# Side-chain swaps in a minibinder against a Pleurotus peptidase A2 domain-containing protein

The target is a peptidase A2 domain-containing protein from Pleurotus, possibly a single domain of it.

Target sequence: MSATRDPNKECIVAAPTQSLRIIRPIFNNRYEVECILDTGSQIIAMRRDVFDNLGLLIDIDKFITMESANLSSNQTIGLAHNVKMSLGPVDLYVQAQIVNDAPYEVLLGRPFFCLTSAVTRNYPDGRQDLTIHDPNSSRRFLIPTFKRVHRSREPKEHF

Starting minibinder: MRKVSDKEFEQVEQAVSEVVEEYKNDPEGLEAKIQFLQEEYRETTDPSEALILKILISFLQQAQQ

In silico complex, binder last:
Amino acid sequence: MSATRDPNKECIVAAPTQSLRIIRPIFNNRYEVECILDTGSQIIAMRRDVFDNLGLLIDIDKFITMESANLSSNQTIGLAHNVKMSLGPVDLYVQAQIVNDAPYEVLLGRPFFCLTSAVTRNYPDGRQDLTIHDPNSSRRFLIPTFKRVHRSREPKEHF
Amino acid sequence: MRKVSDKEFEQVEQAVSEVVEEYKNDPEGLEAKIQFLQEEYRETTDPSEALILKILISFLQQAQQ
């Protein structure tokens, strides 16, 4: 979905929606995990099943409370410290809040963007370039981003 | 989420060790090897082989540093 020329106006107009972009880092040297890039998030969040598969330790005293648009509050399970993720030559260590229900595997919020001094470039066709710095060197790296794709085997609404 | 088995990971570690030793005095050769593996990664259709290649490439890129 891309910004387009409106045939009834002499201007380019925004698309009605544009999906968030993903990257696919390697966690714990063995797991490829789909991560949503979201500069509007104050945290890095990981769904419980991903956490369980990684075999991580959790600090249950470090949970947080999140509020939803429905005025309900959701409590995270706790914080996983120093979770290793690799993006090509770059090893990164992040702090992840573990959540029971999420429509994503991992959400990379501002702590990721700050850690990597990230720069994003957005294009009219919806593509995004992500450049990160290795926090432990002077090197910069371009990381491919991808469109989030609905799986054909996802549950569909039934009656 | 996709993963390699412990056996597959051991094979990747061994392959990394062999490549690093083979090219220890040939940094341009190591870079060419990595580019070859990156092309194999882009061409493979088997998800397990793709993931193994991705991890292998990541480790070799780290070894260049």

Nothing is measured in a lab: the structures are predicted, and each effect is judged from a computed assessment of the interface.

## Design 1: F9E and Y41N

With F9E in helix 1 and Y41N in helix 2, computed binding goes down sharply from the start. The binder's Phe9 lies against target Asn29 and Arg30, while its Tyr41 only grazes target Glu32. The variant cannot be placed reliably on the target. Loss of the Phe9 ring is a plausible cause, though the swaps are not separated. The starting design remains the incumbent.

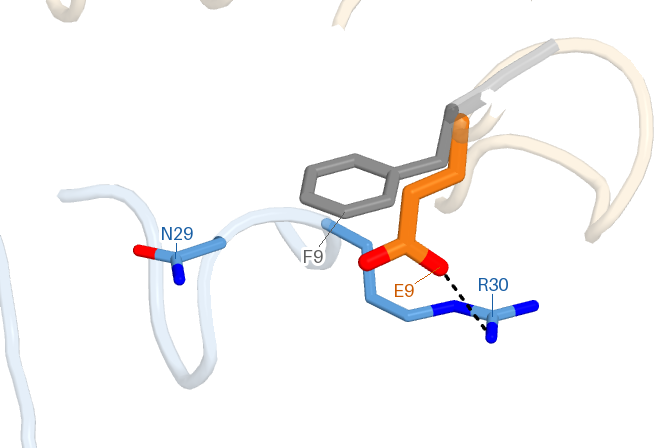
F9E beside target Asn29 and Arg30, with the old side chain gray, the new one orange and target residues blue. Throughout, dashed lines are the polar contacts of just the one model drawn; the discussion ignores those that don't recur across predictions.

## Design 2: K3E and Q62S

Pairing K3E in the N-terminal loop with Q62S in helix 3 ranks far worse. In the incumbent, Lys3 rests on target Tyr31, and Gln62 touches target Pro89 and hydrogen-bonds to target Asp91. No dependable pose emerges for the variant. Serine may be too short to reach these partners, or the charge reversal at position 3 may be responsible.

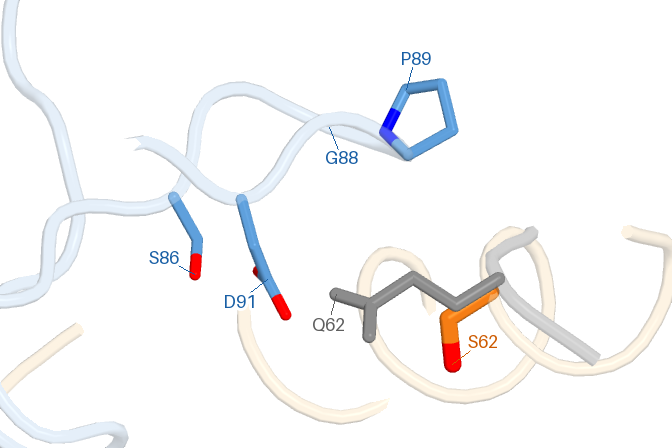
Q62S overlaid on the earlier pose, near target Pro89 and Asp91.

## Design 3: M1F

The predicted effect of M1F, at the binder's N-terminus, is negative. Met1 sits among target Tyr31, Val33, Val50, Asn53 and Leu54, with a backbone hydrogen bond to target Glu105. Phenylalanine keeps most of this, but loses Leu54 and leans on the target's acidic Asp49 and Glu105. Flexible methionine probably fits this largely nonpolar pocket better than a rigid ring, and it stays.

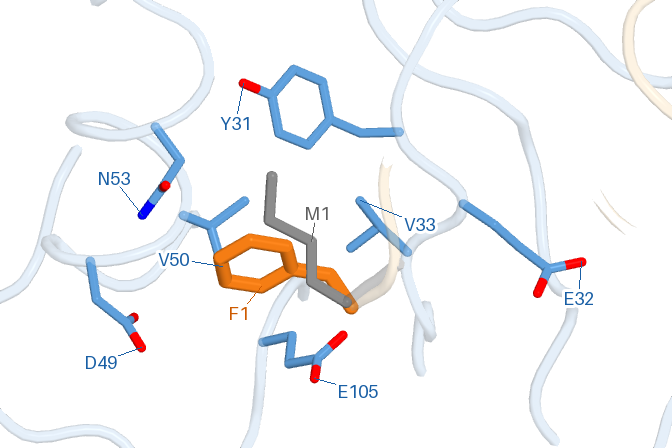
M1F among target Tyr31, Val33, Asp49, Val50, Asn53 and Glu105.

## Design 4: K3P and P47E

Predicted affinity decreases steeply when the loop swap K3P accompanies P47E in helix 3. Binder Lys3 contacts target Tyr31, whereas binder Pro47 has no lasting partner. The variant's placement is uncertain. Proline at position 3 may distort the stretch where binder Arg2 and Val4 form backbone hydrogen bonds with the target, although P47E could also contribute.

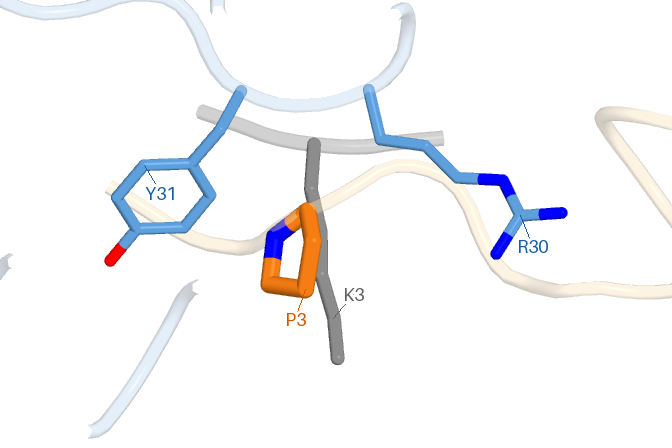
K3P next to target Arg30 and Tyr31.

## Design 5: M1H and F59Y

The design carrying M1H at the N-terminus and F59Y in helix 3 is far inferior by the score. A more polar ring replaces the pocket-filling Met1, and binder Phe59, which lies against target Asn29, gains a hydroxyl. Either could disturb the packing, but without a trustworthy model of the complex the cause stays open.

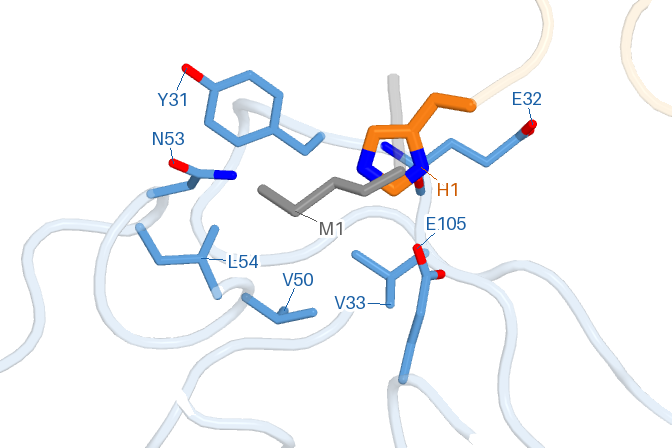
M1H with target Tyr31, Val33, Val50, Asn53 and Leu54.

## Design 6: R2K and Q61M

Computed binding is essentially unchanged by R2K in the loop and Q61M in helix 3. Like arginine, Lys2 makes both a backbone hydrogen bond and a salt bridge with target Glu32. Met61 touches target Pro89 as glutamine does, while binder Gln65 loses its hydrogen bond to that proline's backbone. Both swaps appear to preserve the local chemistry, but neither is carried forward.

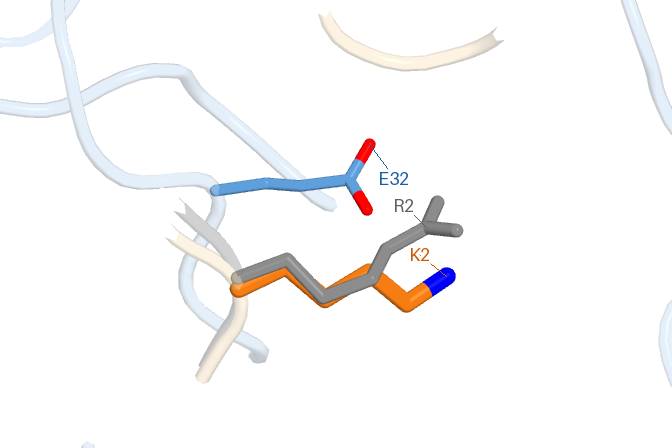
R2K opposite target Glu32.

## Design 7: R2P and L51K

R2P in the loop and L51K in helix 3 together have a strongly negative predicted effect. Both original residues meet target Glu32, Arg2 through its backbone and charge, and Leu51 through packing. No reliable pose is found. Proline has neither a positive charge nor a backbone NH, so it probably disrupts the pairing with Glu32. The lysine's share is unknown.

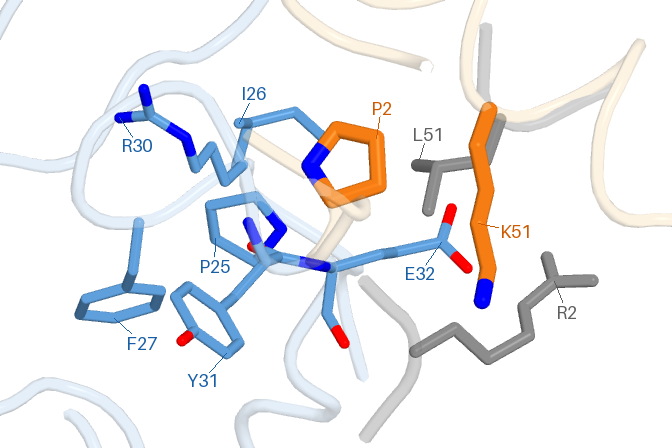
R2P and L51K overlaid on the earlier pose, near target Ile26, Arg30, Tyr31 and Glu32.

## Design 8: Q61D

On its own, Q61D in helix 3 ranks far worse. The incumbent's Gln61 rests against target Pro89, and the variant has no well-defined binding position. Since methionine is tolerated here alongside R2K, the amide seems dispensable. A short, charged side chain may simply be a poor neighbour for the nonpolar proline ring.

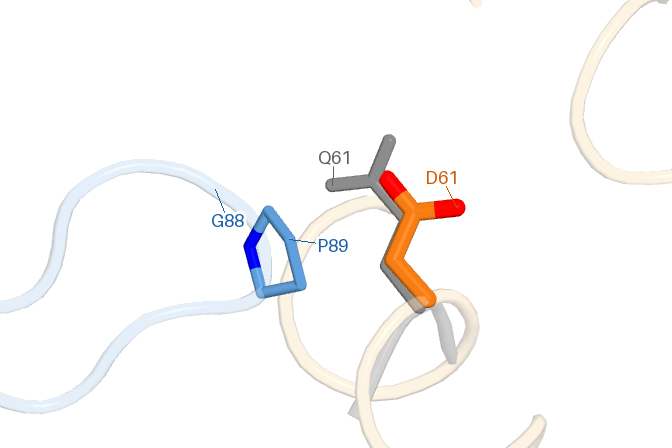
Q61D superposed on the earlier pose, beside target Gly88 and Pro89.

## Design 9: I55D

Computed binding goes far down with I55D in helix 3. Binder Ile55 covers target Ile26 and Arg30, and the variant cannot be docked with any certainty. In this sequence background, the binder probably depends on Ile55 for nonpolar contact with Ile26, which a carboxylate cannot supply.

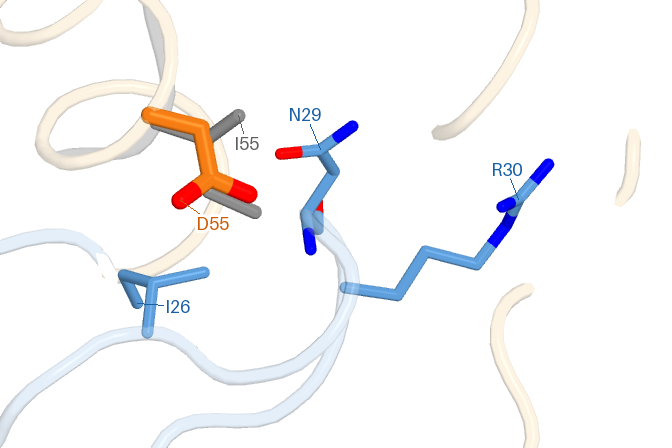
I55D overlaid on the earlier pose, near target Ile26, Asn29 and Arg30.

## Design 10: V4P and S58T

A large decrease in predicted affinity follows V4P in the loop and S58T in helix 3. Binder Val4 pairs backbone to backbone with target Arg30, and binder Ser58 hydrogen-bonds to the backbone of target Gly88. The new contacts are unresolved. Proline could break the backbone pairing, and branched threonine could fit the helix poorly. The starting design is still the incumbent.

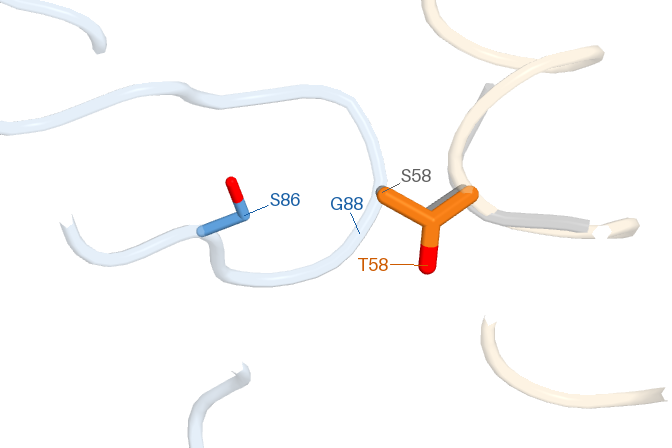
S58T superposed on the earlier pose, beside target Ser86 and Gly88.

## Design 11: F9Y and Q62K

With F9Y in helix 1 and Q62K in helix 3, computed binding goes up. Tyr9 keeps the ring's contacts with target Asn29 and Arg30. Lys62 still touches target Pro89, turns the hydrogen bond with target Asp91 into a salt bridge, and adds a hydrogen bond to target Ser86. These gains may outweigh its closeness to the target's positive Lys84 and the loss of binder Gln65's bond to Pro89, though neither swap is tested alone. Both enter the new incumbent.

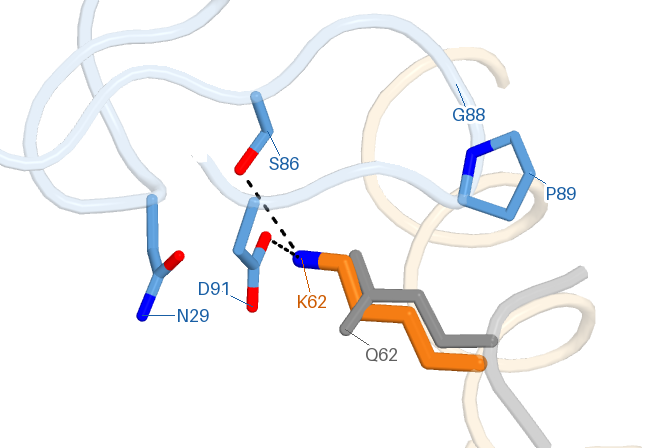
Q62K with target Ser86, Pro89 and Asp91.

## Design 12: R2D and I55N

R2D in the loop, combined with I55N in helix 3, ranks far worse than the new incumbent. Aspartate puts a negative charge where Arg2 forms a salt bridge with target Glu32, and asparagine puts a polar group where Ile55 covers target Ile26. Repulsion and lost packing are both plausible, but the predicted pose is too uncertain to distinguish them.

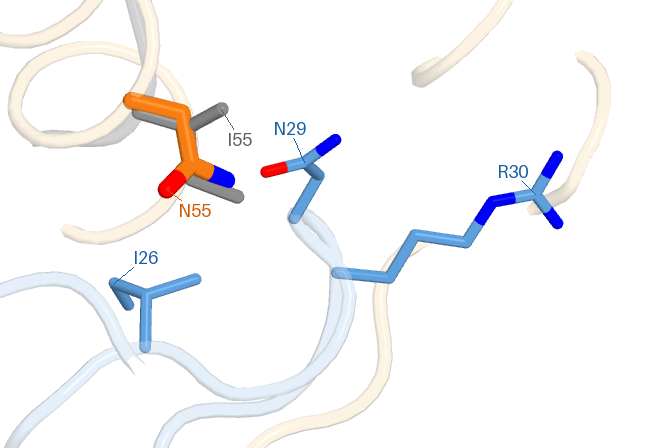
I55N overlaid on the earlier pose, near target Ile26, Asn29 and Arg30.

## Design 13: I55Q

The single helix 3 swap I55Q is much inferior by the score. Glutamine still touches target Ile26 and hydrogen-bonds to the backbone of target Asn29, but gives up target Arg30. Binder Leu51 gains contact with Ile26, while binder Lys62 loses its bond to target Ser86 and its packing against target Asp91. The new hydrogen bond apparently does not repay these losses.

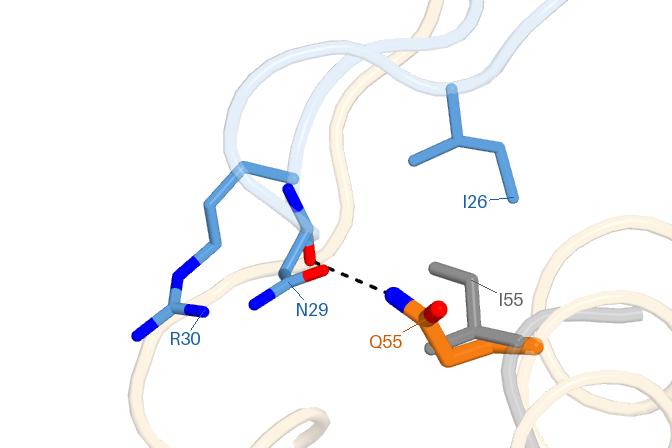
I55Q among target Ile26, Asn29 and Arg30.

## Design 14: Y9E and Q61R

Predicted affinity decreases greatly with Y9E in helix 1 and Q61R in helix 3. Glu9 trades aromatic packing against target Asn29 and Arg30 for a salt bridge with Arg30, and Arg61 keeps the contact with target Pro89. Both designs containing Glu9 fare badly, which suggests that a ring is worth more here than a charge pair, although each includes a second swap.

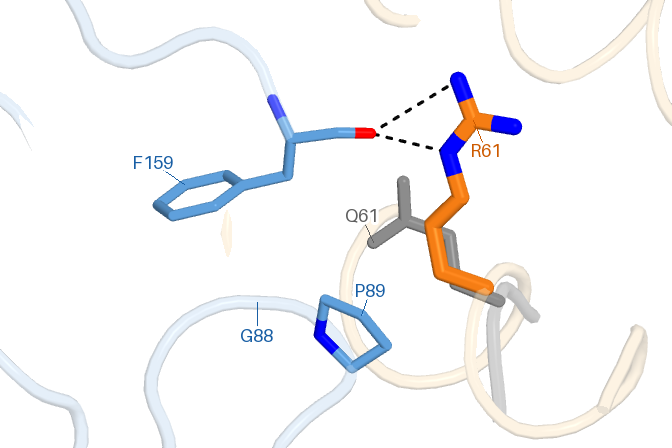
Q61R near target Gly88, Pro89 and Phe159.

## Design 15: L30F

The predicted effect of L30F in the binder's helix 2 is neutral. Neither leucine nor phenylalanine makes a persistent contact with the target, which probably explains the indifference. The incumbent keeps its leucine.

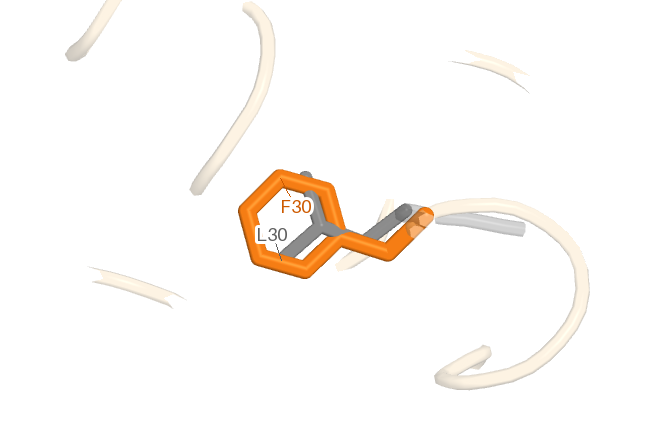
L30F, with no target residue near enough to be drawn.

## Design 16: K54W

K54W in helix 3 sends computed binding far down. Binder Lys54 hydrogen-bonds to the backbone of target Arg24, lies along target Ile26 and forms a salt bridge with target Glu32. Tryptophan keeps the first two contacts and reaches target Leu87 and Gly88, but loses the salt bridge.

The binder also moves. Its Tyr9 gains a hydrogen bond to the backbone of target Asn29 and its Tyr41 meets target Phe146, while its Ile55 and Phe59 leave target Arg30 and Asn29, respectively. The added contacts seem not to offset the lost charge pair and packing.

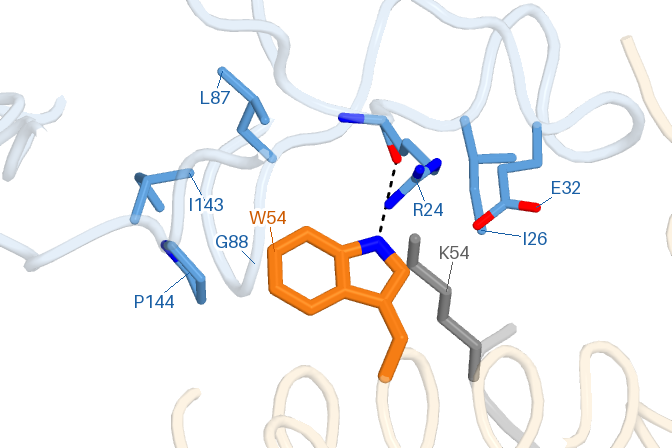
K54W with target Arg24, Ile26, Glu32, Leu87 and Gly88.

## Design 17: Y9F and S58M

The design with Y9F in helix 1 and S58M in helix 3 ranks better. Position 9 returns to phenylalanine and stays against target Asn29 and Arg30. Met58 gives up serine's hydrogen bond to the backbone of target Gly88 and instead contacts target Ile26 and Asn29, while binder Lys62 loses its packing against target Asp91. Extra nonpolar cover for Ile26 is a plausible explanation, though the swaps are not isolated. This design becomes the incumbent.

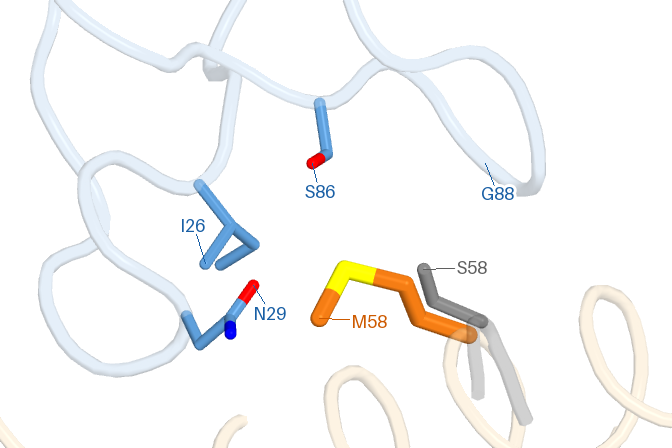
S58M among target Ile26, Asn29, Ser86 and Gly88.

## Design 18: I55D

Applied to the current incumbent, I55D in helix 3 increases predicted affinity. The binder settles into a different position, and where Ile55 lay on target Ile26 and Arg30, Asp55 instead hydrogen-bonds to the backbone of target Gly88. Binder Val4 and Phe9 now cover Ile26, with Phe9 leaving target Asn29 and Arg30. Binder Lys54 loses its bond to target Arg24, and binder Met58 now sits among target Leu87, Gly88, Phe141 and Ile143.

The same swap ranks far worse in the starting sequence, which differs from this background only at positions 58 and 62. Met58, Lys62 or both therefore seem to support a placement that suits aspartate. Asp55 is carried forward.

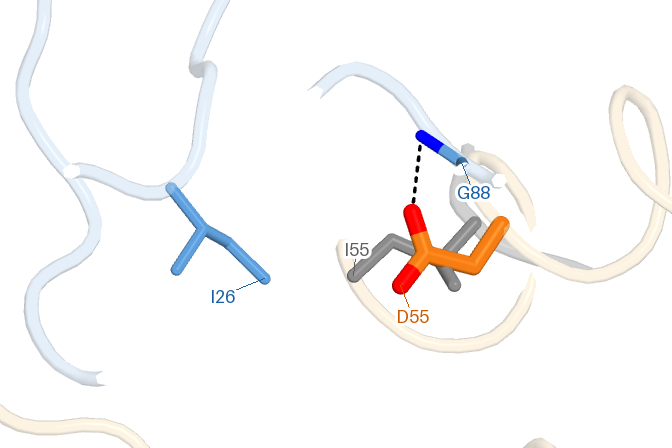
I55D with target Ile26 and Gly88, the previous binder overlaid on the new pose.

## Design 19: R2H and Q61Y

R2H in the loop and Q61Y in helix 3 give a design that is far inferior by the score. The incumbent's Arg2 forms a salt bridge with target Glu32, and its Gln61 now lies against target Phe141 and Leu142, hydrogen-bonding to the latter's backbone. The variant yields no credible pose. Mostly neutral histidine would weaken the charge pair, and tyrosine may be too bulky to reproduce glutamine's bond.

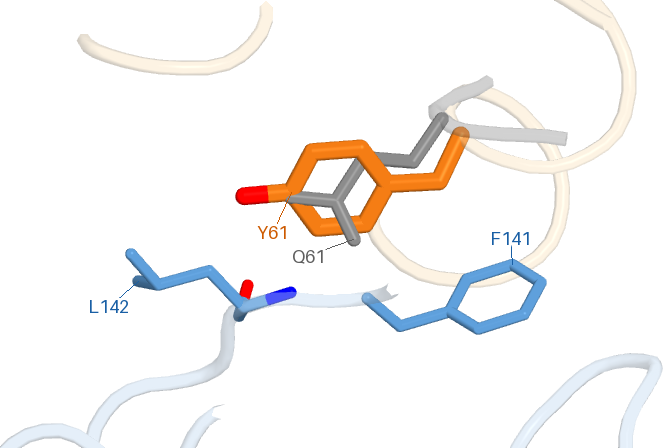
Q61Y superposed on the earlier pose, beside target Phe141 and Leu142.

## The design with I55D, S58M and Q62K

Design 18 is the best overall. It carries I55D, S58M and Q62K, ranks far better than the start, and has an interface that is predicted with confidence.

Final minibinder: MRKVSDKEFEQVEQAVSEVVEEYKNDPEGLEAKIQFLQEEYRETTDPSEALILKDLIMFLQKAQQ

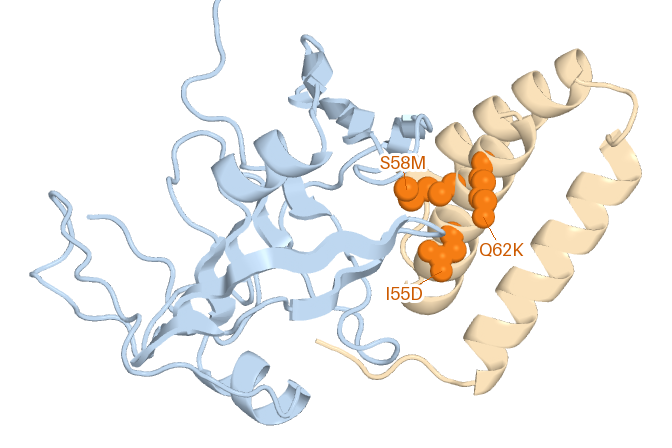
The whole final complex, with the target pale blue, the binder pale orange and the side chains changed by I55D, S58M and Q62K as orange spheres.

## What the predictions favor against this target

The predictions favor an N-terminal loop that pairs its backbone with target Arg30 and Glu32 through binder positions 4 and 2. Methionine suits position 1, in the pocket around target Tyr31, Val33, Val50 and Leu54. Position 2 appears to need a positive side chain, arginine or lysine, for Glu32, while binder Asp6 complements Arg30. Target Ile26 has nonpolar cover in every incumbent, supplied in the final one by binder Val4, Phe9 and Leu51.

On helix 3, the favored combination is Asp55 bonding to the backbone of target Gly88, a flexible nonpolar Met58 against target Leu87, Phe141 and Ile143, Phe59 over target Pro89, and Gln61 bonding to the backbone of target Leu142. Binder Lys62 ends up against target Pro89 and Phe141, close to the like-charged Arg139, so its earlier salt bridge no longer explains its place. Helix 2 contributes Tyr41 against target Pro144 and Phe146, and Arg42 paired with target Asp129.

Single swaps argue against phenylalanine at binder position 1, tryptophan at 54, glutamine at 55 and aspartate at 61, all tested before the binder's repositioning. Paired swaps argue less directly against proline at positions 2 to 4, loss of the positive charge at 2 and glutamate at 9. The preference at position 55 depends on its neighbours: the predictions favor isoleucine in the starting sequence, and aspartate once Met58 and Lys62 are present.